Designing a nanobody against the Thoeris protein ThsB

The target is the Thoeris protein ThsB TIR-like domain-containing protein from Pseudomonadota: MSLHQVHVFISHSWTYSGHYKTISSWIFDNNWRFGQAVVDFRNYSVPETNPILDAPNDKMLKEAIHRQIARSHVIVIPTGMYTHYSKWIGKEIDGSVQFGKPILAVNLRGAQRTASVVGRAASDFVAWNSSSVVTGIWNLYNQ

The starting nanobody, numbered sequentially along its chain, is: DVQLQASGGGSVQAGGSLRLSCVASQNISDFDVMGWYRQVPGSQRERVALIIISGSTNAGSVEGRFTISRDNAKNSIYLQMNNLKPEDSAVYYCRAIGDSDYWGQGTQVTVSS

A model of the two together, with the target as the first chain:
């Protein structure tokens, strides 16, 4: 058996806090094992209680997002019905590219569109379910 | 249950072209994302190209040599592969993402030098 600590950043740029809580519970509230590997996923997302919510503090938002991305191994972005780039998701994508971090796009069921920037930046896409998301993270970590 | 049937593989000399087809058992507008992956024995599957079905945006192409497209009327997506190289030899799999991940059985592409 081998032990792996995997640092996961989950996007806060989507409108629904329930989506963050669901993905977070799938990844962090369970014990995951892949063959001989025992995996300890650690949450490196920007905490909901800490982020600056207002655009006028763009520098502080960027620094907080980039700090966590730099410490992460895999970046998880739930895609959805949104066709427009938010201030959050743009900084998350820019940080991921800058620090060479793979992006896993998690497809939100019922989506009408996925922003083209997320689609082009993503290293892989997975369906909205626990096994697909966690396996997708593990696969990208090992690439 | 969703079925994806990939076809169009075969043998071709380097520099040649092939067009892969993937026919879904249902309207592809019911999916959010479709795409092509390839696998060489002993390696993990590698993303080749993705298309976002709910929009008009294509994602990913191999250095501009491969183009993904769709035909909603035929419940199909395609991969046009130009200027093929021996390193493009692999089994090519169609994938659809909706309520779950769905995979086709694949089609073999072999490029000889």
């Amino acid at each position: 058996m081998s032990l792996h600590q995997v640092h996961v950043f989950i996007s806060h740029s989507w409108t629904y806090s329930g989506h963050y809580k669901t993905i977070s519970s799938w990844i962090f509230d369970n014990n995951w094992r892949f063959g001989q590997a025992v995996v300890d996923f650690r949450n490196y997302s920007v905490p909901e209680t800490n982020p600056i919510l207002d655009a006028p503090n763009d520098k502080m938002l960027k620094e907080a997002i980039h700090r966590q991305i730099a410490r992460s191994h895999v970046i998880v972005i739930p895609t959805g019905m949104y066709t427009h780039y938010s201030k959050w998701i743009g900084k998350e994508i820019d940080g991921s590219v800058q620090f060479g971090k793979p992006i896993l796009a998690v497809n939100l069921r019922g989506a009408q569109r996925t922003a083209s920037v997320v689609g082009r930046a993503a290293s892989d896409f997975v369906a909205w379910n626990s096994s697909s998301v966690v396996t997708g993270i593990w696969n990208l970590y090992n690439q | 249950d969703v079925q994806l049937q990939a076809s169009g593989g075969g043998s071709v000399q380097a520099g040649g072209s092939l067009r892969l087809s993937c026919v879904a058992s249902q309207n592809i507008s019911d999916f959010d994302v479709m795409g092509w992956y390839r696998q060489v024995p002993g390696s993990q599957r590698e993303r080749v190209a993705l298309i976002i079905i709910s929009g008009s945006t294509n994602a990913g192409s191999v250095e501009g040599r491969f183009t993904i497209s769709r035909d909603n009327a035929k419940n199909s997506i395609y991969l046009q592969m130009n200027n093929l190289k021996p390193e493009d030899s692999a089994v090519y799999y169609c994938r659809a993402i909706g309520d779950s991940d769905y995979w086709g059985q694949g089609t073999q592409v072999t490029v000889s030098s």

All structures, and all judgments of whether a change helps or hurts binding, are computed rather than measured.

Round 1 makes the substitution I52→T in the binder's CDR2, and predicted affinity is lower. The isoleucine only grazes target T114 and G119, and the threonine variant has no reliable pose. A smaller, more polar side chain may weaken an already marginal contact. The starting design remains the reference, the best so far, on which each new round builds.

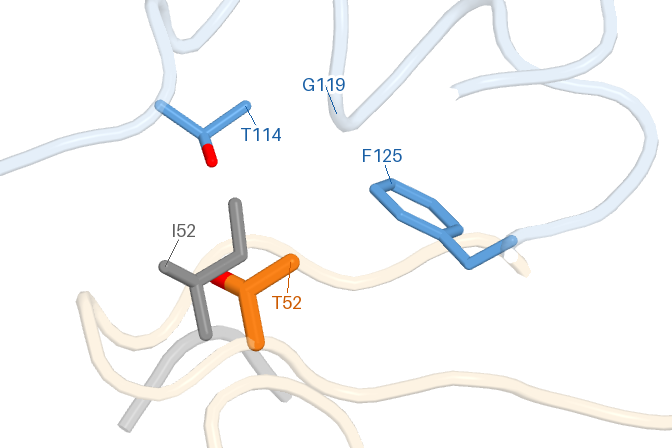
I52→T beside target T114, G119 and F125, with the old side chain gray, the new one orange and target residues blue. Each close-up shows one of several predicted models, with close polar atoms joined by dashes; some don't hold up in repeat predictions, and the text doesn't count them.

Round 2 tries D30→R in CDR1, which underperforms in silico. Binder D30 hydrogen-bonds to target R109 through its backbone. Arginine could do the same in principle, but the variant cannot be placed with confidence, perhaps because it brings positive charge near a target arginine.

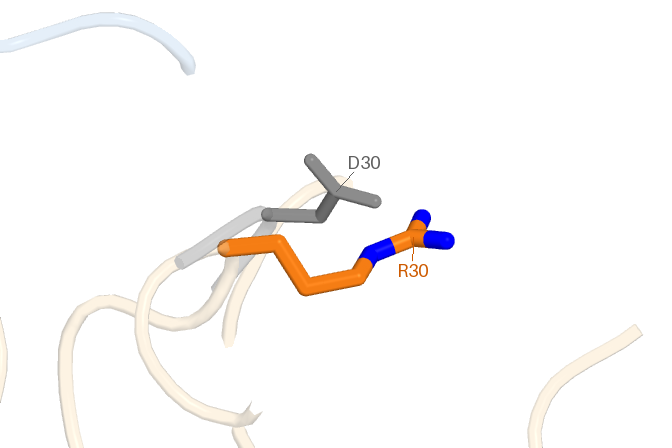
D30→R, with no target residue near enough to be drawn.

In round 3, R95→Y in CDR3 is computed to be unfavorable. The arginine forms a salt bridge with target D124 and a hydrogen bond to the backbone of target F125, both on a strand. Tyrosine has no charge to offer the aspartate, which probably explains the lower rank and uncertain pose.

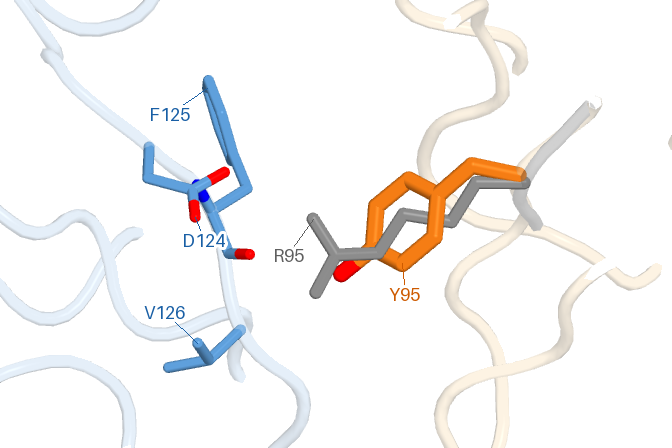
R95→Y laid onto the earlier design's pose, with target D124, F125 and V126.

Round 4 returns to CDR2 with I52→L, and predicted affinity is higher. Where isoleucine brushed the surface, leucine packs against target G119 and F125. It is just as hydrophobic but branches farther from the backbone, which seems to give it the reach that isoleucine and threonine lack. Hydrogen bonds also appear from binder Q44 to target N139, and from binder R47 and N58 to the backbone of target S123 and G119, respectively. This variant becomes the reference.

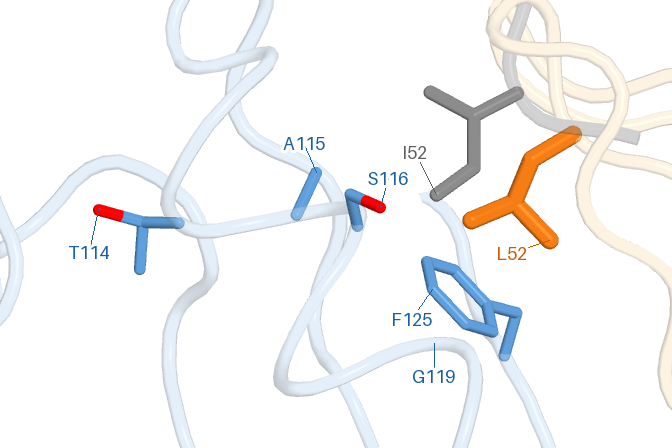
I52→L with target T114, S116, G119 and F125.

Round 5 tests N58→D in CDR2, which underperforms in silico by a wide margin. The asparagine hydrogen-bonds to the backbone of target G119 and A122, where a helix gives way to a loop. Aspartate has a similar shape but cannot donate hydrogen bonds, and its charge would be unwelcome beside backbone carbonyls. That may be why no convincing pose emerges.

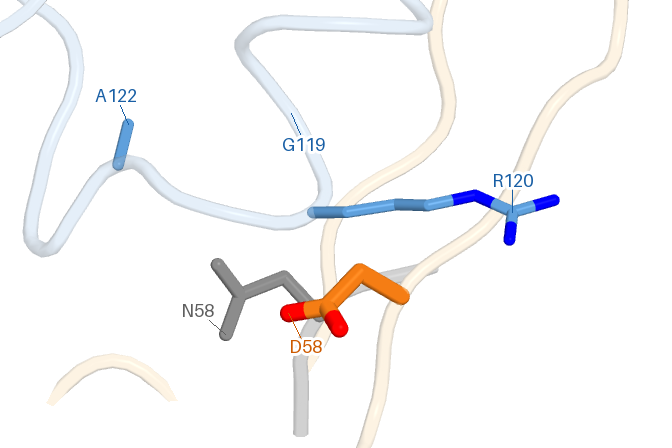
N58→D with target G119, R120 and A122.

With N58→V in round 6, predicted affinity is lower. Valine has no polar group to replace the amide and makes no lasting contact with the target. Binder S54 picks up packing against target S116, while binder Q44 loses its hydrogen bond to target N139. The missing amide is the likeliest cost.

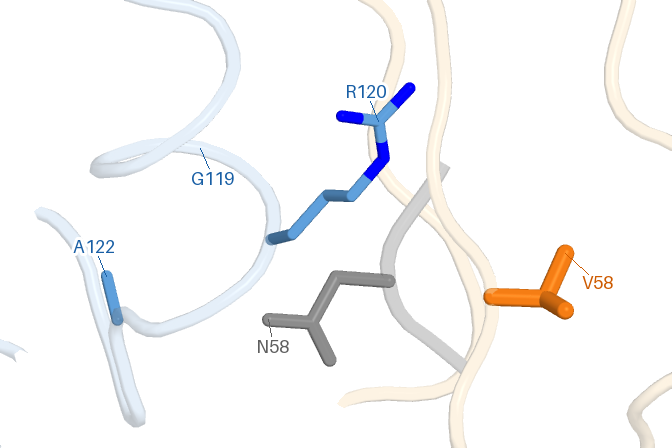
N58→V with target G119, R120 and A122.

Round 7 combines D32→E/S54→N and is computed to be strongly unfavorable. In the reference, D32 in CDR1 hydrogen-bonds to and rests against target N107, while S54 in CDR2 has no consistent partner. The longer glutamate might overshoot that target asparagine, but the pose is uncertain and the effects of the two substitutions cannot be separated.

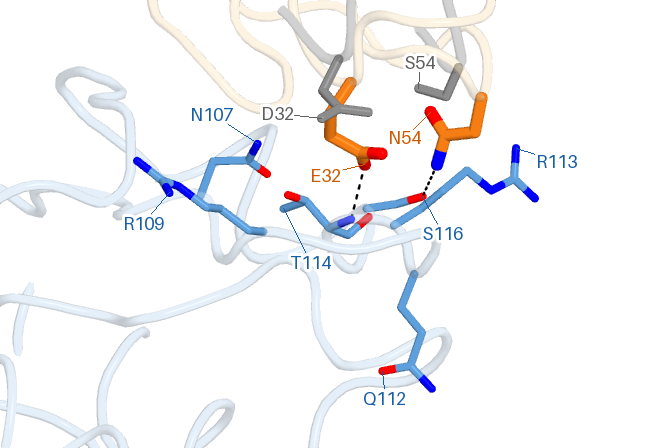
D32→E/S54→N with target N107, R109, Q112, T114 and S116.

Round 8 pairs D32→F/I97→V, and the variant underperforms in silico. Phenylalanine removes the carboxylate that bonds to target N107. Valine shortens a CDR3 side chain nestled against target N107, F125, V126 and A127. Either loss could matter, and without a trustworthy pose neither can be singled out.

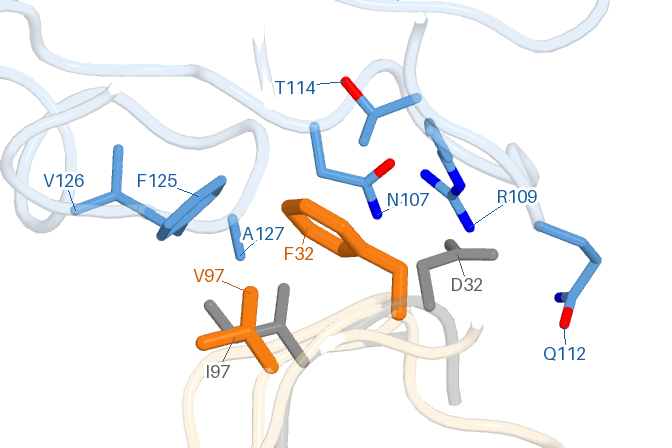
D32→F/I97→V with target N107, R109, F125, V126 and A127.

In round 9, N58→W gives much lower predicted affinity. The small amide that bonds to the backbone of target G119 and A122 gives way to a bulky ring, and the binder has no dependable placement. As with aspartate and valine, the amide's bonding pattern is probably lost, and crowding may add to the penalty.

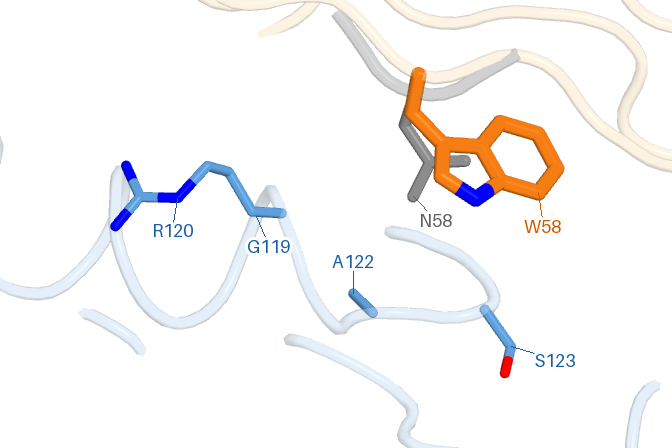
N58→W laid onto the earlier design's pose, with target G119, R120, A122 and S123.

Round 10 introduces S56→K in CDR2, which is computed to be highly unfavorable. The serine sits at the edge of contact with target S116 and R120 on the helix. The lysine variant's pose is unresolved, though repulsion from target R120 is a plausible cause.

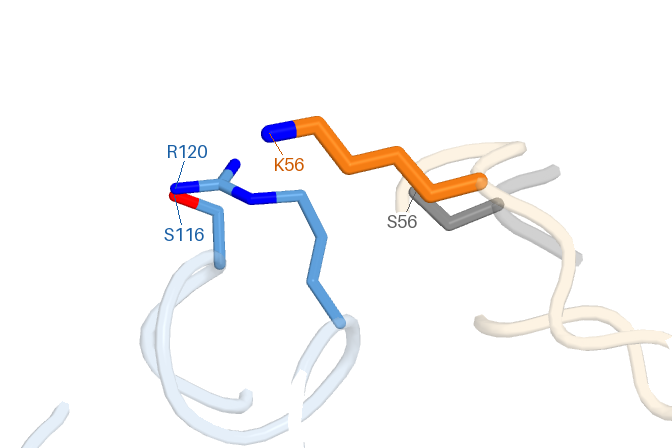
S56→K with target S116 and R120.

Round 11 places a lysine in CDR3 with G98→K, and it outperforms the reference in silico. Glycine hardly reaches target N107 and R109, whereas lysine packs against R109. Despite the like charges, the hydrocarbon stretches of these side chains can lie together, which may account for the gain. Binder D30 also gains a salt bridge to target R109, while binder Q44 and R47 lose their hydrogen bonds to target N139 and S123, respectively. K98 is carried forward.

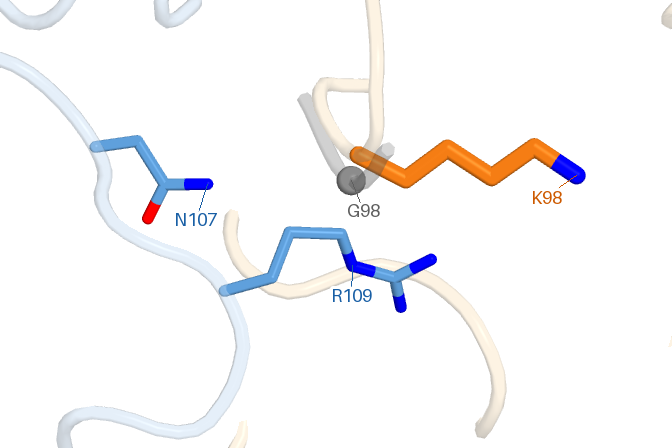
G98→K with target N107 and R109.

For I97→F in round 12, predicted affinity is far lower. Isoleucine fits against target N107 and the stretch from F125 to A127, but phenylalanine yields no credible pose. Both are hydrophobic, so the trouble is more likely the size and flatness of the ring.

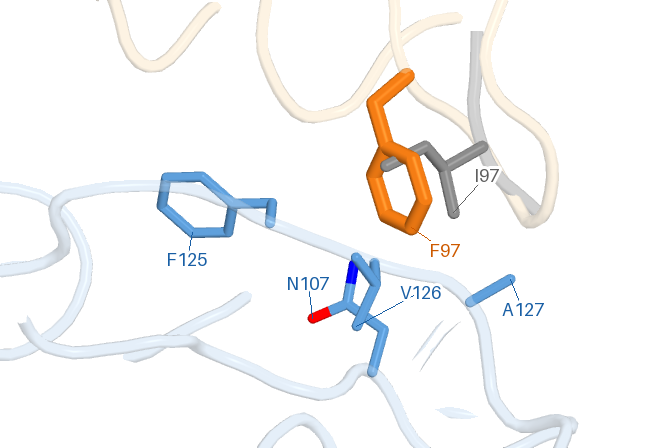
I97→F with target N107, F125, V126 and A127.

Round 13 tries S56→I, which is computed to be favorable. Serine just skims target S116, while isoleucine packs along the helix against target S116, G119 and R120. Set beside the lysine result, this suggests that the spot rewards uncharged, nonpolar bulk. Binder R47 regains its hydrogen bond to the backbone of target S123 and packs against that residue, although the salt bridge from binder D30 to target R109 disappears. The reference now includes I56.

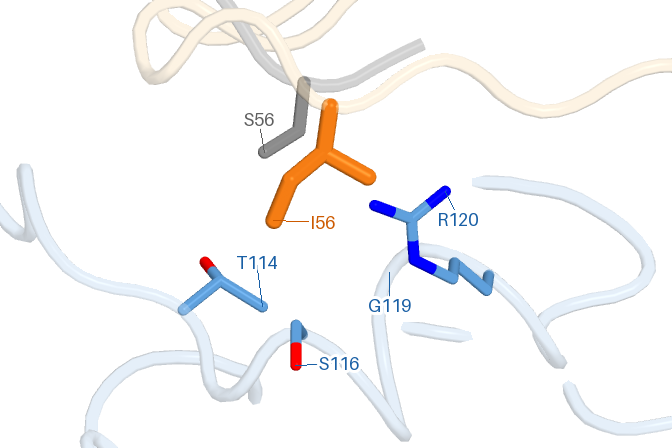
S56→I with target T114, S116, G119 and R120.

Round 14 makes I53→N/D101→E, and predicted affinity is higher. In CDR2, isoleucine packed against target Q112, and the asparagine finds no stable partner. In CDR3, aspartate hydrogen-bonded to target S132, whereas the longer glutamate bonds to the backbone of target A127 and packs against it. That new contact could be useful, but neither substitution is tested alone, so the gain belongs to the pair. Both enter the reference.

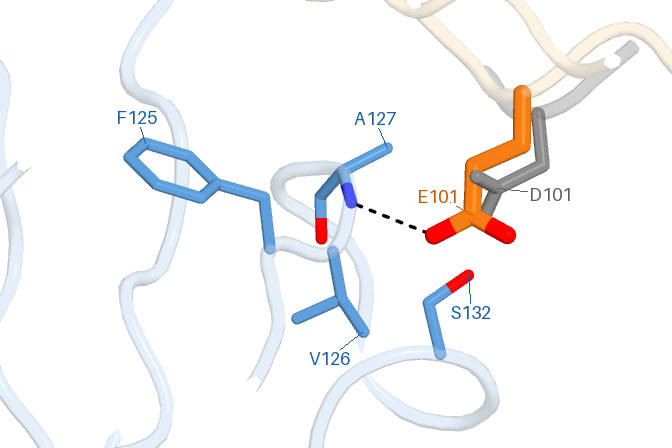
D101→E with target F125, V126, A127 and S132.

In round 15, I97→W underperforms heavily in silico. Tryptophan replaces the isoleucine seated against target N107, F125, V126 and A127, and the model cannot settle on a pose. Together with the phenylalanine result, this points to a space too tight for an aromatic ring.

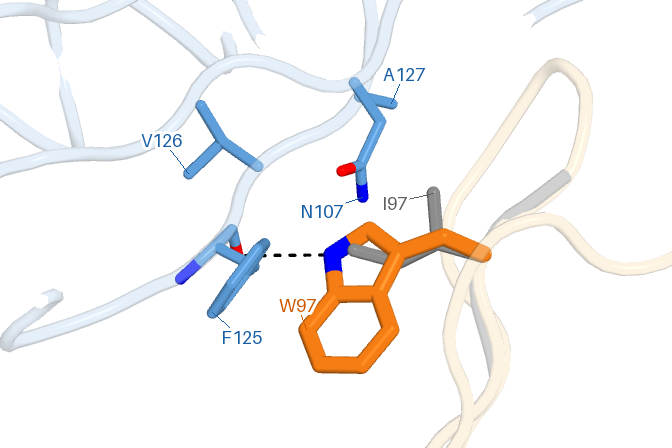
I97→W with target N107, F125, V126 and A127.

Round 16 tests N58→L, and predicted affinity is lower. The asparagine now bonds to the backbone of target G119, R120 and A122, while leucine holds no steady contact. Binder S54 and T57 gain hydrogen bonds to the backbone of target T114 and G119, respectively, but binder V33, Y37 and Q44 stop packing against target F125, D124 and N139. Again, the amide seems hard to replace.

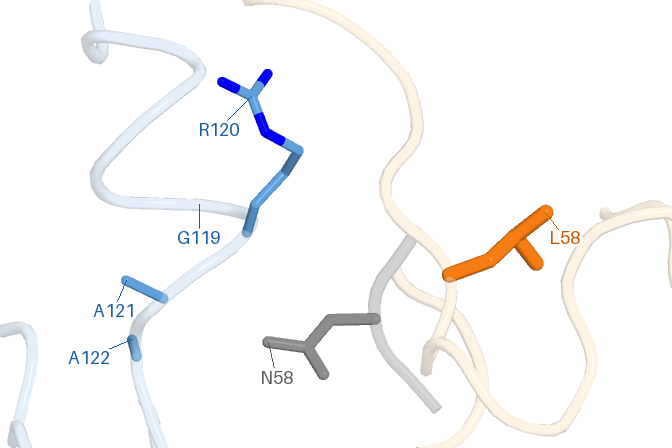
N58→L with target G119, R120, A121 and A122.

Round 17 makes L50→Q in CDR2, which is computed to be unfavorable. Both leucine and glutamine pack against target F125, and binder I56 even gains contact with target G119, so the contacts alone do not explain the drop. A polar amide may simply be a poorer neighbor for the aromatic ring.

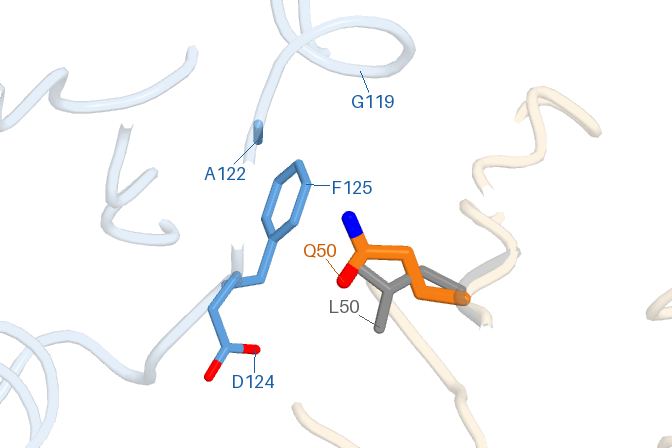
L50→Q with target G119, A122, D124 and F125.

The best design overall is the round 14 reference, carrying I52→L/I53→N/S56→I/G98→K/D101→E. It far outperforms the start in silico, and its interface is predicted with confidence. Its sequence is: DVQLQASGGGSVQAGGSLRLSCVASQNISDFDVMGWYRQVPGSQRERVALILNSGITNAGSVEGRFTISRDNAKNSIYLQMNNLKPEDSAVYYCRAIKDSEYWGQGTQVTVSS

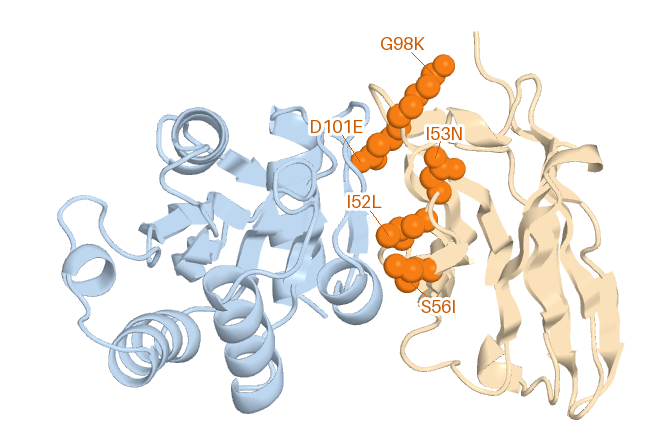
The final complex, with the target pale blue, the binder pale orange and side chains that differ from the start as orange spheres.

The predictions favor a binder that covers target F125 and its neighbors with aliphatic side chains. Binder V33, L50, L52 and I97 all meet that ring, with leucine preferred at 50 and 52 and isoleucine at 97. Binder I56 extends the nonpolar contact to the helix at target S116.

Around this patch, the predictions favor precise polar partners: binder R95 for the charge of target D124, alongside a hydrogen bond from Y37, and the amide of N58 for the target backbone at G119, R120 and A122. Binder D30, D32 and K98 engage the target loop bearing N107 and R109. Binder E101 meets target A127, though its support comes only in combination with N53.

The predicted liabilities are aromatic rings at binder position 97, polar replacements at 50 and 52, positive charge at 30 or 56, and giving up the arginine at 95 or the asparagine at 58.